Redesigning a minibinder for a ribonuclease P protein subunit

The target is a ribonuclease P protein subunit from Candidatus Parvarchaeota.

Target sequence: MLIGKEVYIVDLNMKGKVVDETKNTLLLETEKGRKKVIKAGRKIIIYLNGKEIRIRGDELNLRPWEYAIR

Starting binder: HKSPALLAFEGFLERIFEDLRKLKRALYSGSMPLEEIKRRAEALREELKAKYRELAEKVKNMPRDRRLMEAFFDFVLGEINETIEDVERKMQ

Predicted starting complex, target first:
Amino acid sequence: MLIGKEVYIVDLNMKGKVVDETKNTLLLETEKGRKKVIKAGRKIIIYLNGKEIRIRGDELNLRPWEYAIR
Amino acid sequence: HKSPALLAFEGFLERIFEDLRKLKRALYSGSMPLEEIKRRAEALREELKAKYRELAEKVKNMPRDRRLMEAFFDFVLGEINETIEDVERKMQ
């Protein structure tokens, strides 16, 4: 679950805060407005408490506590 | 190989996190009163603490499982607390 987290979508060079999430998509609040991004095939950086967690969008359906302790 | 207690805790966390996801969605969409979101998030926090107390005892002699359970607990607790803080900020 990424709602409320700041993320960077590598291939889109897009940074924003996640304001909604479905199984297949993220809705990001960016400086240019709200953008809907499909998770599949994306390389995503999640910023958690001074850490950068690199994850693929396909893996975001995994248990969050498992990927957060990487 | 995970102990039965660690597996049970992980299953519990799946339910907690699903409930928290719904609350965070409601927070950012404005679909639920802030006081209701806070009350439900606080209830989740208490459920998490109680379940952790119960299952942590069962892995006290299993260092790997104990460390994983503690790390999972700390992460989910932090997410709940962050949600409560966000709600409180919006209530100002």

All structures and outcomes below come from a predictive model, so real binding may differ.

1. What does Glu79Tyr do in the binder's third helix? Glu79 has no dependable contacts, since the starting design cannot be placed on the target with confidence. The change is predicted to stabilize the complex. Tyr79 lies against the target's Met1 and Lys5 and hydrogen-bonds to the Met1 backbone, probably giving the binder an anchor. This design becomes the template, the best so far, on which further changes are made.

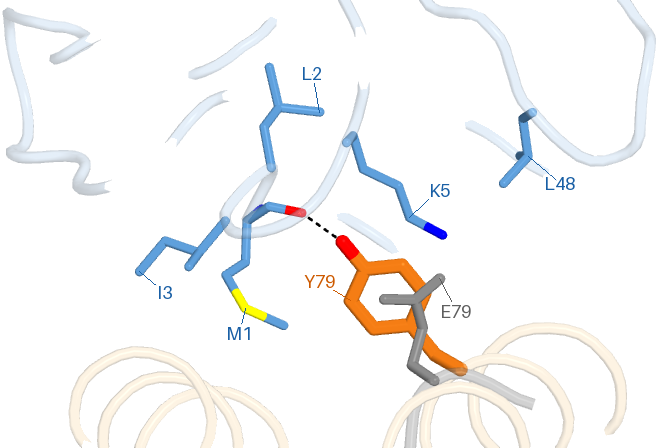
Glu79Tyr, with the old side chain in gray, the new one in orange and target residues, including Met1, Ile3 and Lys5, in blue. Here and below, any dashes link polar atoms that lie close in one sampled model; the text follows the consensus of the predictions, so the two can differ.

2. How does Lys24Leu fare in the first helix? Lys24 touches the target's Met1 and Ile3 and hydrogen-bonds to the Ile3 backbone. Predicted affinity rises sharply, and the change joins the template. Leu24 keeps only the contact with Ile3, a hydrophobic neighbor that likely suits it better than a charged lysine. Elsewhere, binder Tyr79 gains a hydrogen bond to the Ile3 backbone, and binder Tyr28 meets the target's Val19.

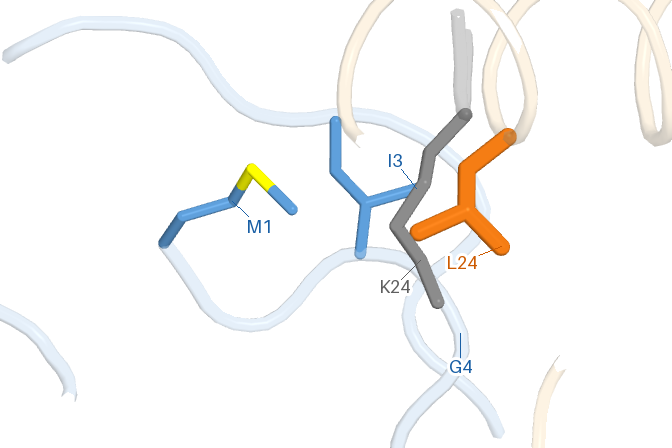
Lys24Leu beside target Met1, Ile3 and Gly4.

3. What comes of Glu14Asp, which shortens an acid by one carbon? Glu14 forms a salt bridge with the target's Arg63 and rests against its Trp65. The variant is predicted to bind worse, so the template stays. Asp14 keeps both interactions, and the contacts alone do not explain the decline.

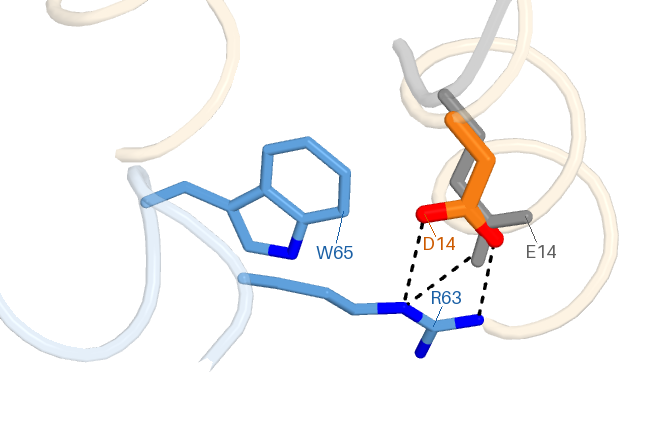
Glu14Asp with target Arg63 and Trp65.

4. What happens with Arg21Lys/Arg25His? Arg21 touches the target's Met1, while Arg25 makes a salt bridge to its Asp20 and a hydrogen bond to its Glu21 backbone. Predicted binding is reduced, and the pair is dropped. Lys21 keeps Met1, both new residues reach Ile3, and His25 hydrogen-bonds to Asp20. Losing the salt bridge and backbone bond to a shorter, mostly neutral histidine is a plausible cause, but neither change is tested alone.

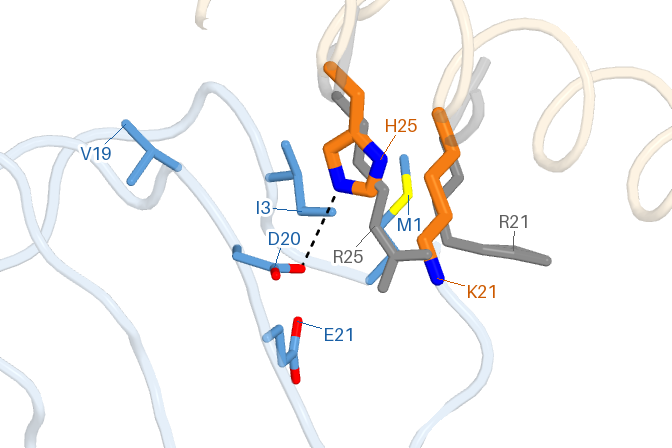
Arg21Lys/Arg25His near target Met1, Ile3, Asp20 and Glu21.

5. How does the charge reversal Glu10Lys play out? Glu10 pairs with the target's Arg63 but also sits near its similarly charged Glu66. The change is predicted to destabilize the complex strongly and is discarded. Lys10 only grazes the target's Trp65. The salt bridge to Arg63 apparently matters more than any repulsion from Glu66.

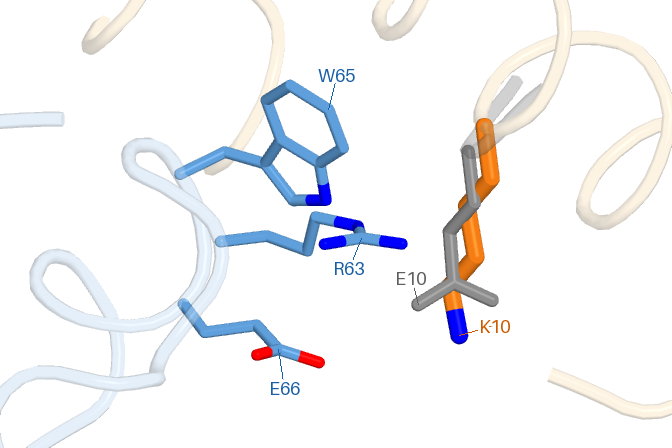
Glu10Lys among target Arg63, Trp65 and Glu66.

6. What is the effect of Leu20Pro/Gly78Arg? Leu20 leans on the target's Met1, and Gly78 just brushes its Leu48 and Asn49. Predicted affinity falls steeply, leaving the template as it was. Pro20 has no stable contact with the target, while Arg78 meets Asn49 but brings a positive charge close to the target's Lys51. That repulsion could be responsible, as could proline's tendency to disrupt a helix.

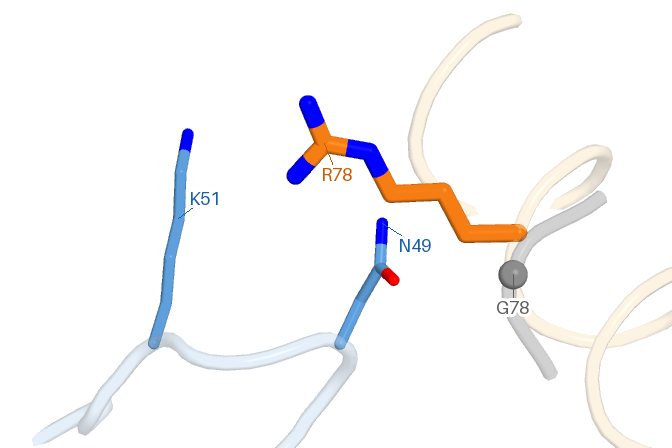
Gly78Arg with target Asn49 and Lys51.

7. Does Phe72Ile make a difference? Phe72, in the third helix, sits against the target's Trp65 and Ile69. Predicted binding is essentially unchanged, and the template keeps phenylalanine. Ile72 touches the same two residues, which suggests that an aromatic ring is not required here.

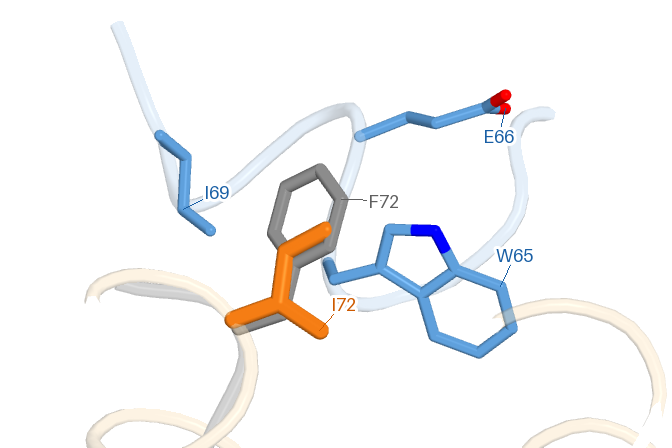
Phe72Ile beside target Trp65, Glu66 and Ile69.

8. And what about Phe72Leu, which replaces the same ring against the target's Trp65 and Ile69? This variant is predicted to bind worse and is set aside. Leu72 still reaches both partners, so the contacts do not show why it differs from isoleucine. The two are isomers, and the position of the branch may affect the fit.

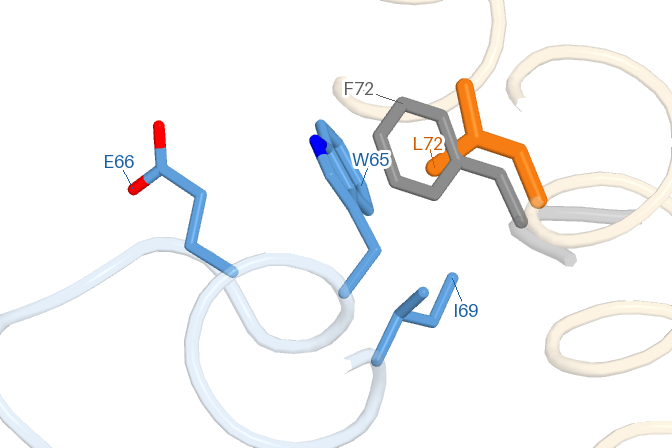
Phe72Leu beside target Trp65, Glu66 and Ile69.

9. Where does Glu82His lead? Glu82 forms a salt bridge with the target's Lys5 and a hydrogen bond to its Asn49 backbone. Predicted affinity falls, so glutamate stays. His82 offers only a hydrogen bond to Lys5, likely a weaker substitute for a pair of opposite charges.

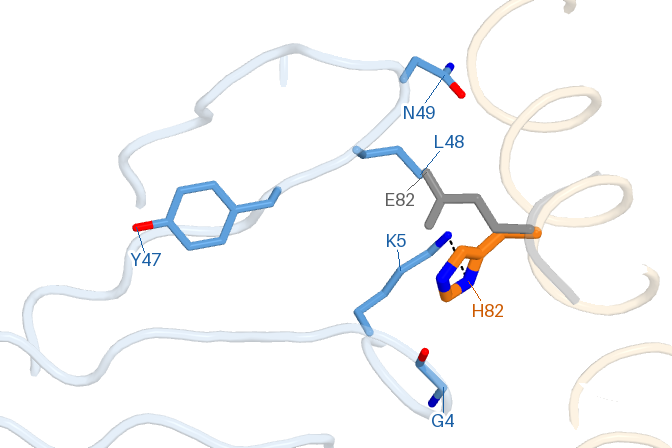
Glu82His near target Lys5, Leu48 and Asn49.

10. How does the complex respond to Phe17Leu? Phe17, in the first helix, contacts the target's Met1, Pro64 and Trp65. Predicted binding is improved, and leucine enters the template. Leu17 retains all three partners, while binder Glu10 now lies against Trp65 and hydrogen-bonds to it. A smaller side chain without a rigid ring may settle more easily into this spot.

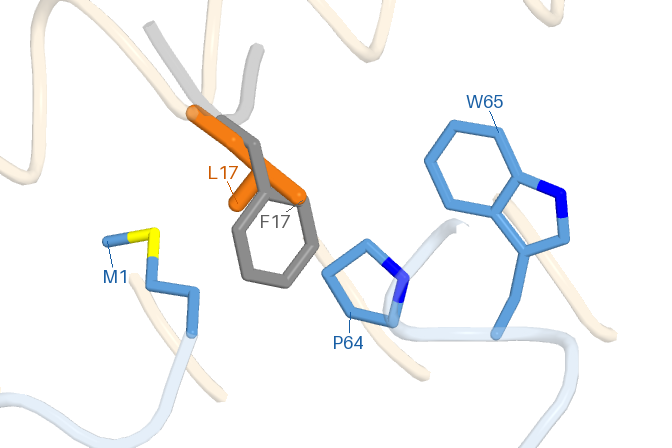
Phe17Leu with target Met1, Pro64 and Trp65.

11. What does Leu17His do at the same site, where leucine meets the target's Met1, Pro64 and Trp65? The design is predicted to bind much worse, and Leu17 remains. His17 touches the same trio, but binder Glu10 loses its hold on Trp65, and binder Asp86 loses its salt bridge to the target's Lys17. Bringing back a rigid ring, now a polar one, may shift how the binder sits.

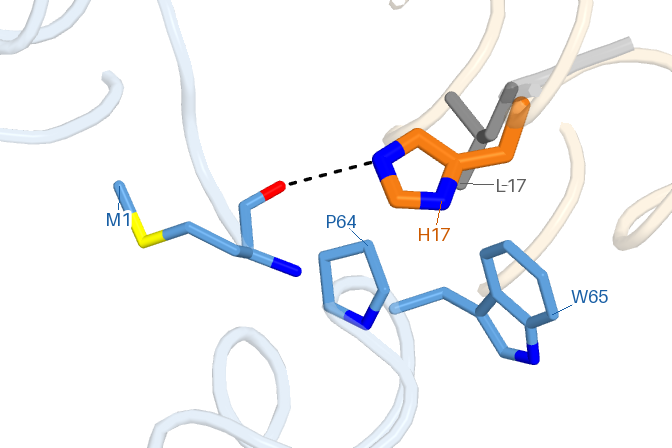
Leu17His with target Met1, Pro64 and Trp65.

12. What follows from Tyr79Phe, which removes a single hydroxyl? Tyr79 rests against the target's Met1 and Lys5 and hydrogen-bonds to its Ile3 backbone. Predicted binding is greatly reduced, and the template keeps tyrosine. With Phe79, the model can no longer place the binder reliably. Since the ring is still there, the hydroxyl's hydrogen bond appears central to the anchor.

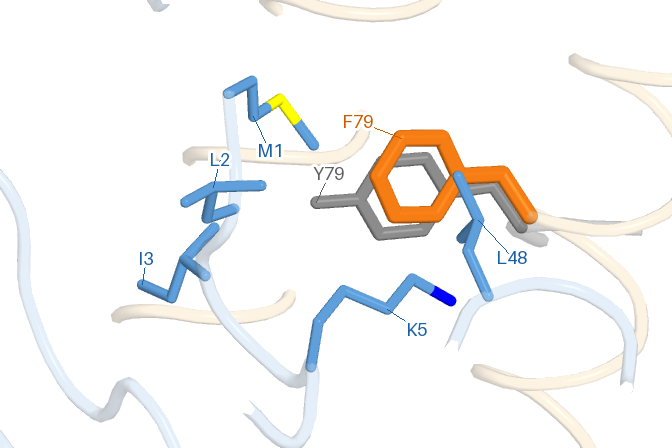
Tyr79Phe near target Met1, Ile3 and Lys5.

13. How do the two changes in Leu17Glu/Phe72Ile fare together? Leu17 touches the target's Met1, Pro64 and Trp65, and Phe72 touches its Trp65 and Ile69. The pair is predicted to stabilize the complex, and both are carried forward. Glu17 keeps Met1 and Pro64 but leaves Trp65, Ile72 keeps both partners, and binder Tyr28 gains a backbone hydrogen bond with the target's Arg34. Phe72Ile was neutral on an earlier template, which hints at a role for Glu17, though that change is never tested alone. Position 17 may need flexibility more than hydrophobicity.

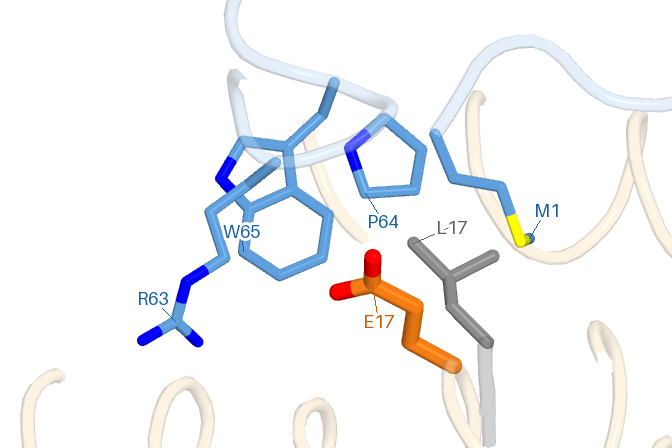
Leu17Glu with target Met1, Arg63, Pro64 and Trp65.

14. What does Phe75Leu do in the third helix? Phe75 nestles among the target's Leu48, Pro64, Trp65 and Ala68. Predicted affinity drops sharply, so the change is not kept. With Leu75, the binder has no clear position on the target. Leucine is probably too small to span a hydrophobic patch that the phenyl ring covers well.

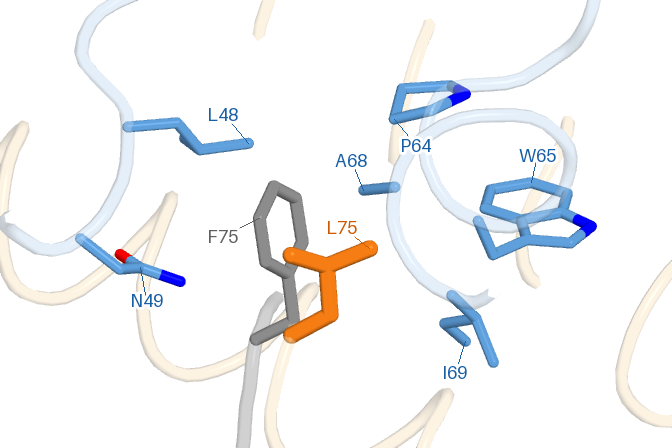
Phe75Leu among target Leu48, Pro64, Trp65 and Ala68.

15. What is the result of Ile72Thr/Asp86Pro? Ile72 lies against the target's Trp65 and Ile69, and Asp86 forms a salt bridge with its Lys17. The pair is predicted to destabilize the complex severely and is dropped. The binder's placement becomes too uncertain for new contacts to be read. Threonine puts a polar group on a hydrophobic surface, while proline removes a charge and may distort the helix, so either could be the cause.

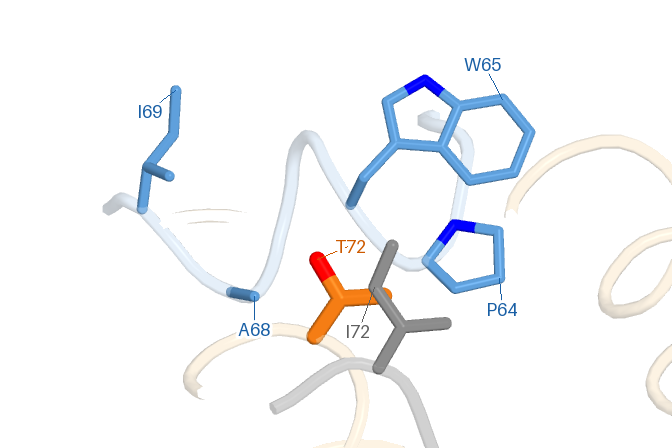
Ile72Thr near target Trp65, Ala68 and Ile69.

16. How does Ala71Leu/Phe75Tyr turn out? Ala71 makes only glancing contact with the target's Ile69, while Phe75 meets its Leu48, Pro64, Trp65 and Ala68. The variant is predicted to bind far worse, and the template stands. Leu71 merely skims Ala68, and Tyr75 keeps three partners but loses Trp65, as does binder Val76. A hydroxyl may be unwelcome in this hydrophobic patch, although the added bulk at position 71 could also contribute.

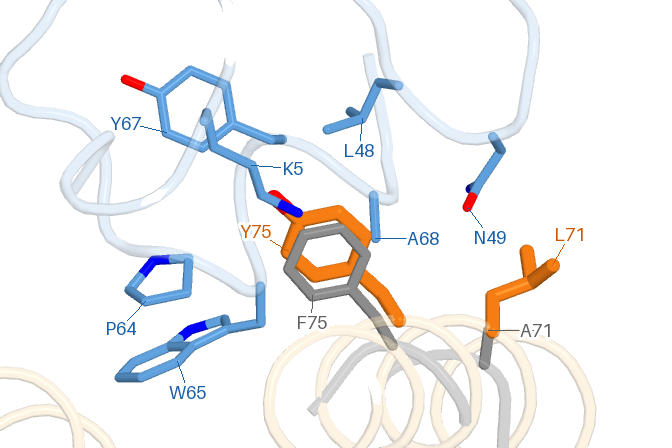
Ala71Leu/Phe75Tyr near target Leu48, Pro64, Trp65 and Ala68.

The best design overall comes from step 13 and differs from the start by Phe17Glu/Lys24Leu/Phe72Ile/Glu79Tyr. It is predicted to bind far better than the starting design, with a confidently modelled interface.

Final binder: HKSPALLAFEGFLERIEEDLRKLLRALYSGSMPLEEIKRRAEALREELKAKYRELAEKVKNMPRDRRLMEAIFDFVLGYINETIEDVERKMQ

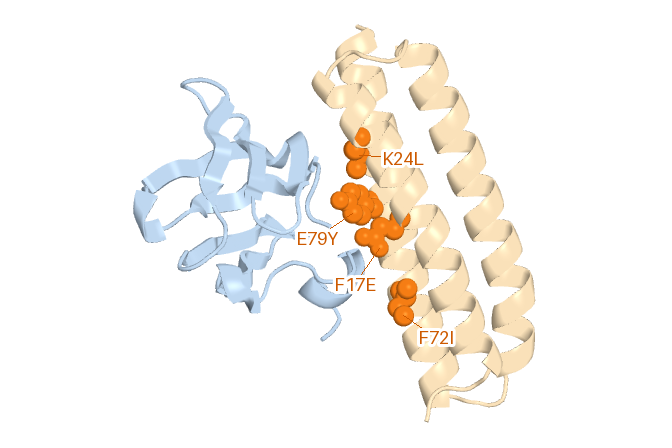
The final complex, with the target in pale blue, the binder in pale orange and side chains that differ from the start as orange spheres.

The predictions favor a binder that uses its first and third helices to cover two neighboring patches. At the start of the target chain, they favor Tyr79, with its ring against Met1 and Lys5 and a hydrogen bond to the Ile3 backbone, and hydrophobic Leu24 against Ile3. The binder's Leu20, Arg21 and Tyr28 extend this surface. Around the target's Pro64 and Trp65, they favor a phenyl ring at binder position 75, supported by Leu13, Val76 and either isoleucine or phenylalanine at 72. Position 17 does best without a ring, as leucine or, alongside Ile72, as glutamate.

Around these patches, the predictions favor complementary charges: binder glutamates at 10 and 14 near the target's Arg63, and Glu82 against its Lys5. Binder Arg25 with target Asp20, and binder Asp86 with target Lys17, also look worth keeping, though each is altered only alongside another change. The predictions argue against removing the Tyr79 hydroxyl, shrinking Phe75, placing histidine at 17 or leucine at 72, and shortening, neutralizing or reversing the paired acids. Prolines within the helices and a positive charge near the target's Lys51 are also suspect, on the less direct evidence of paired changes.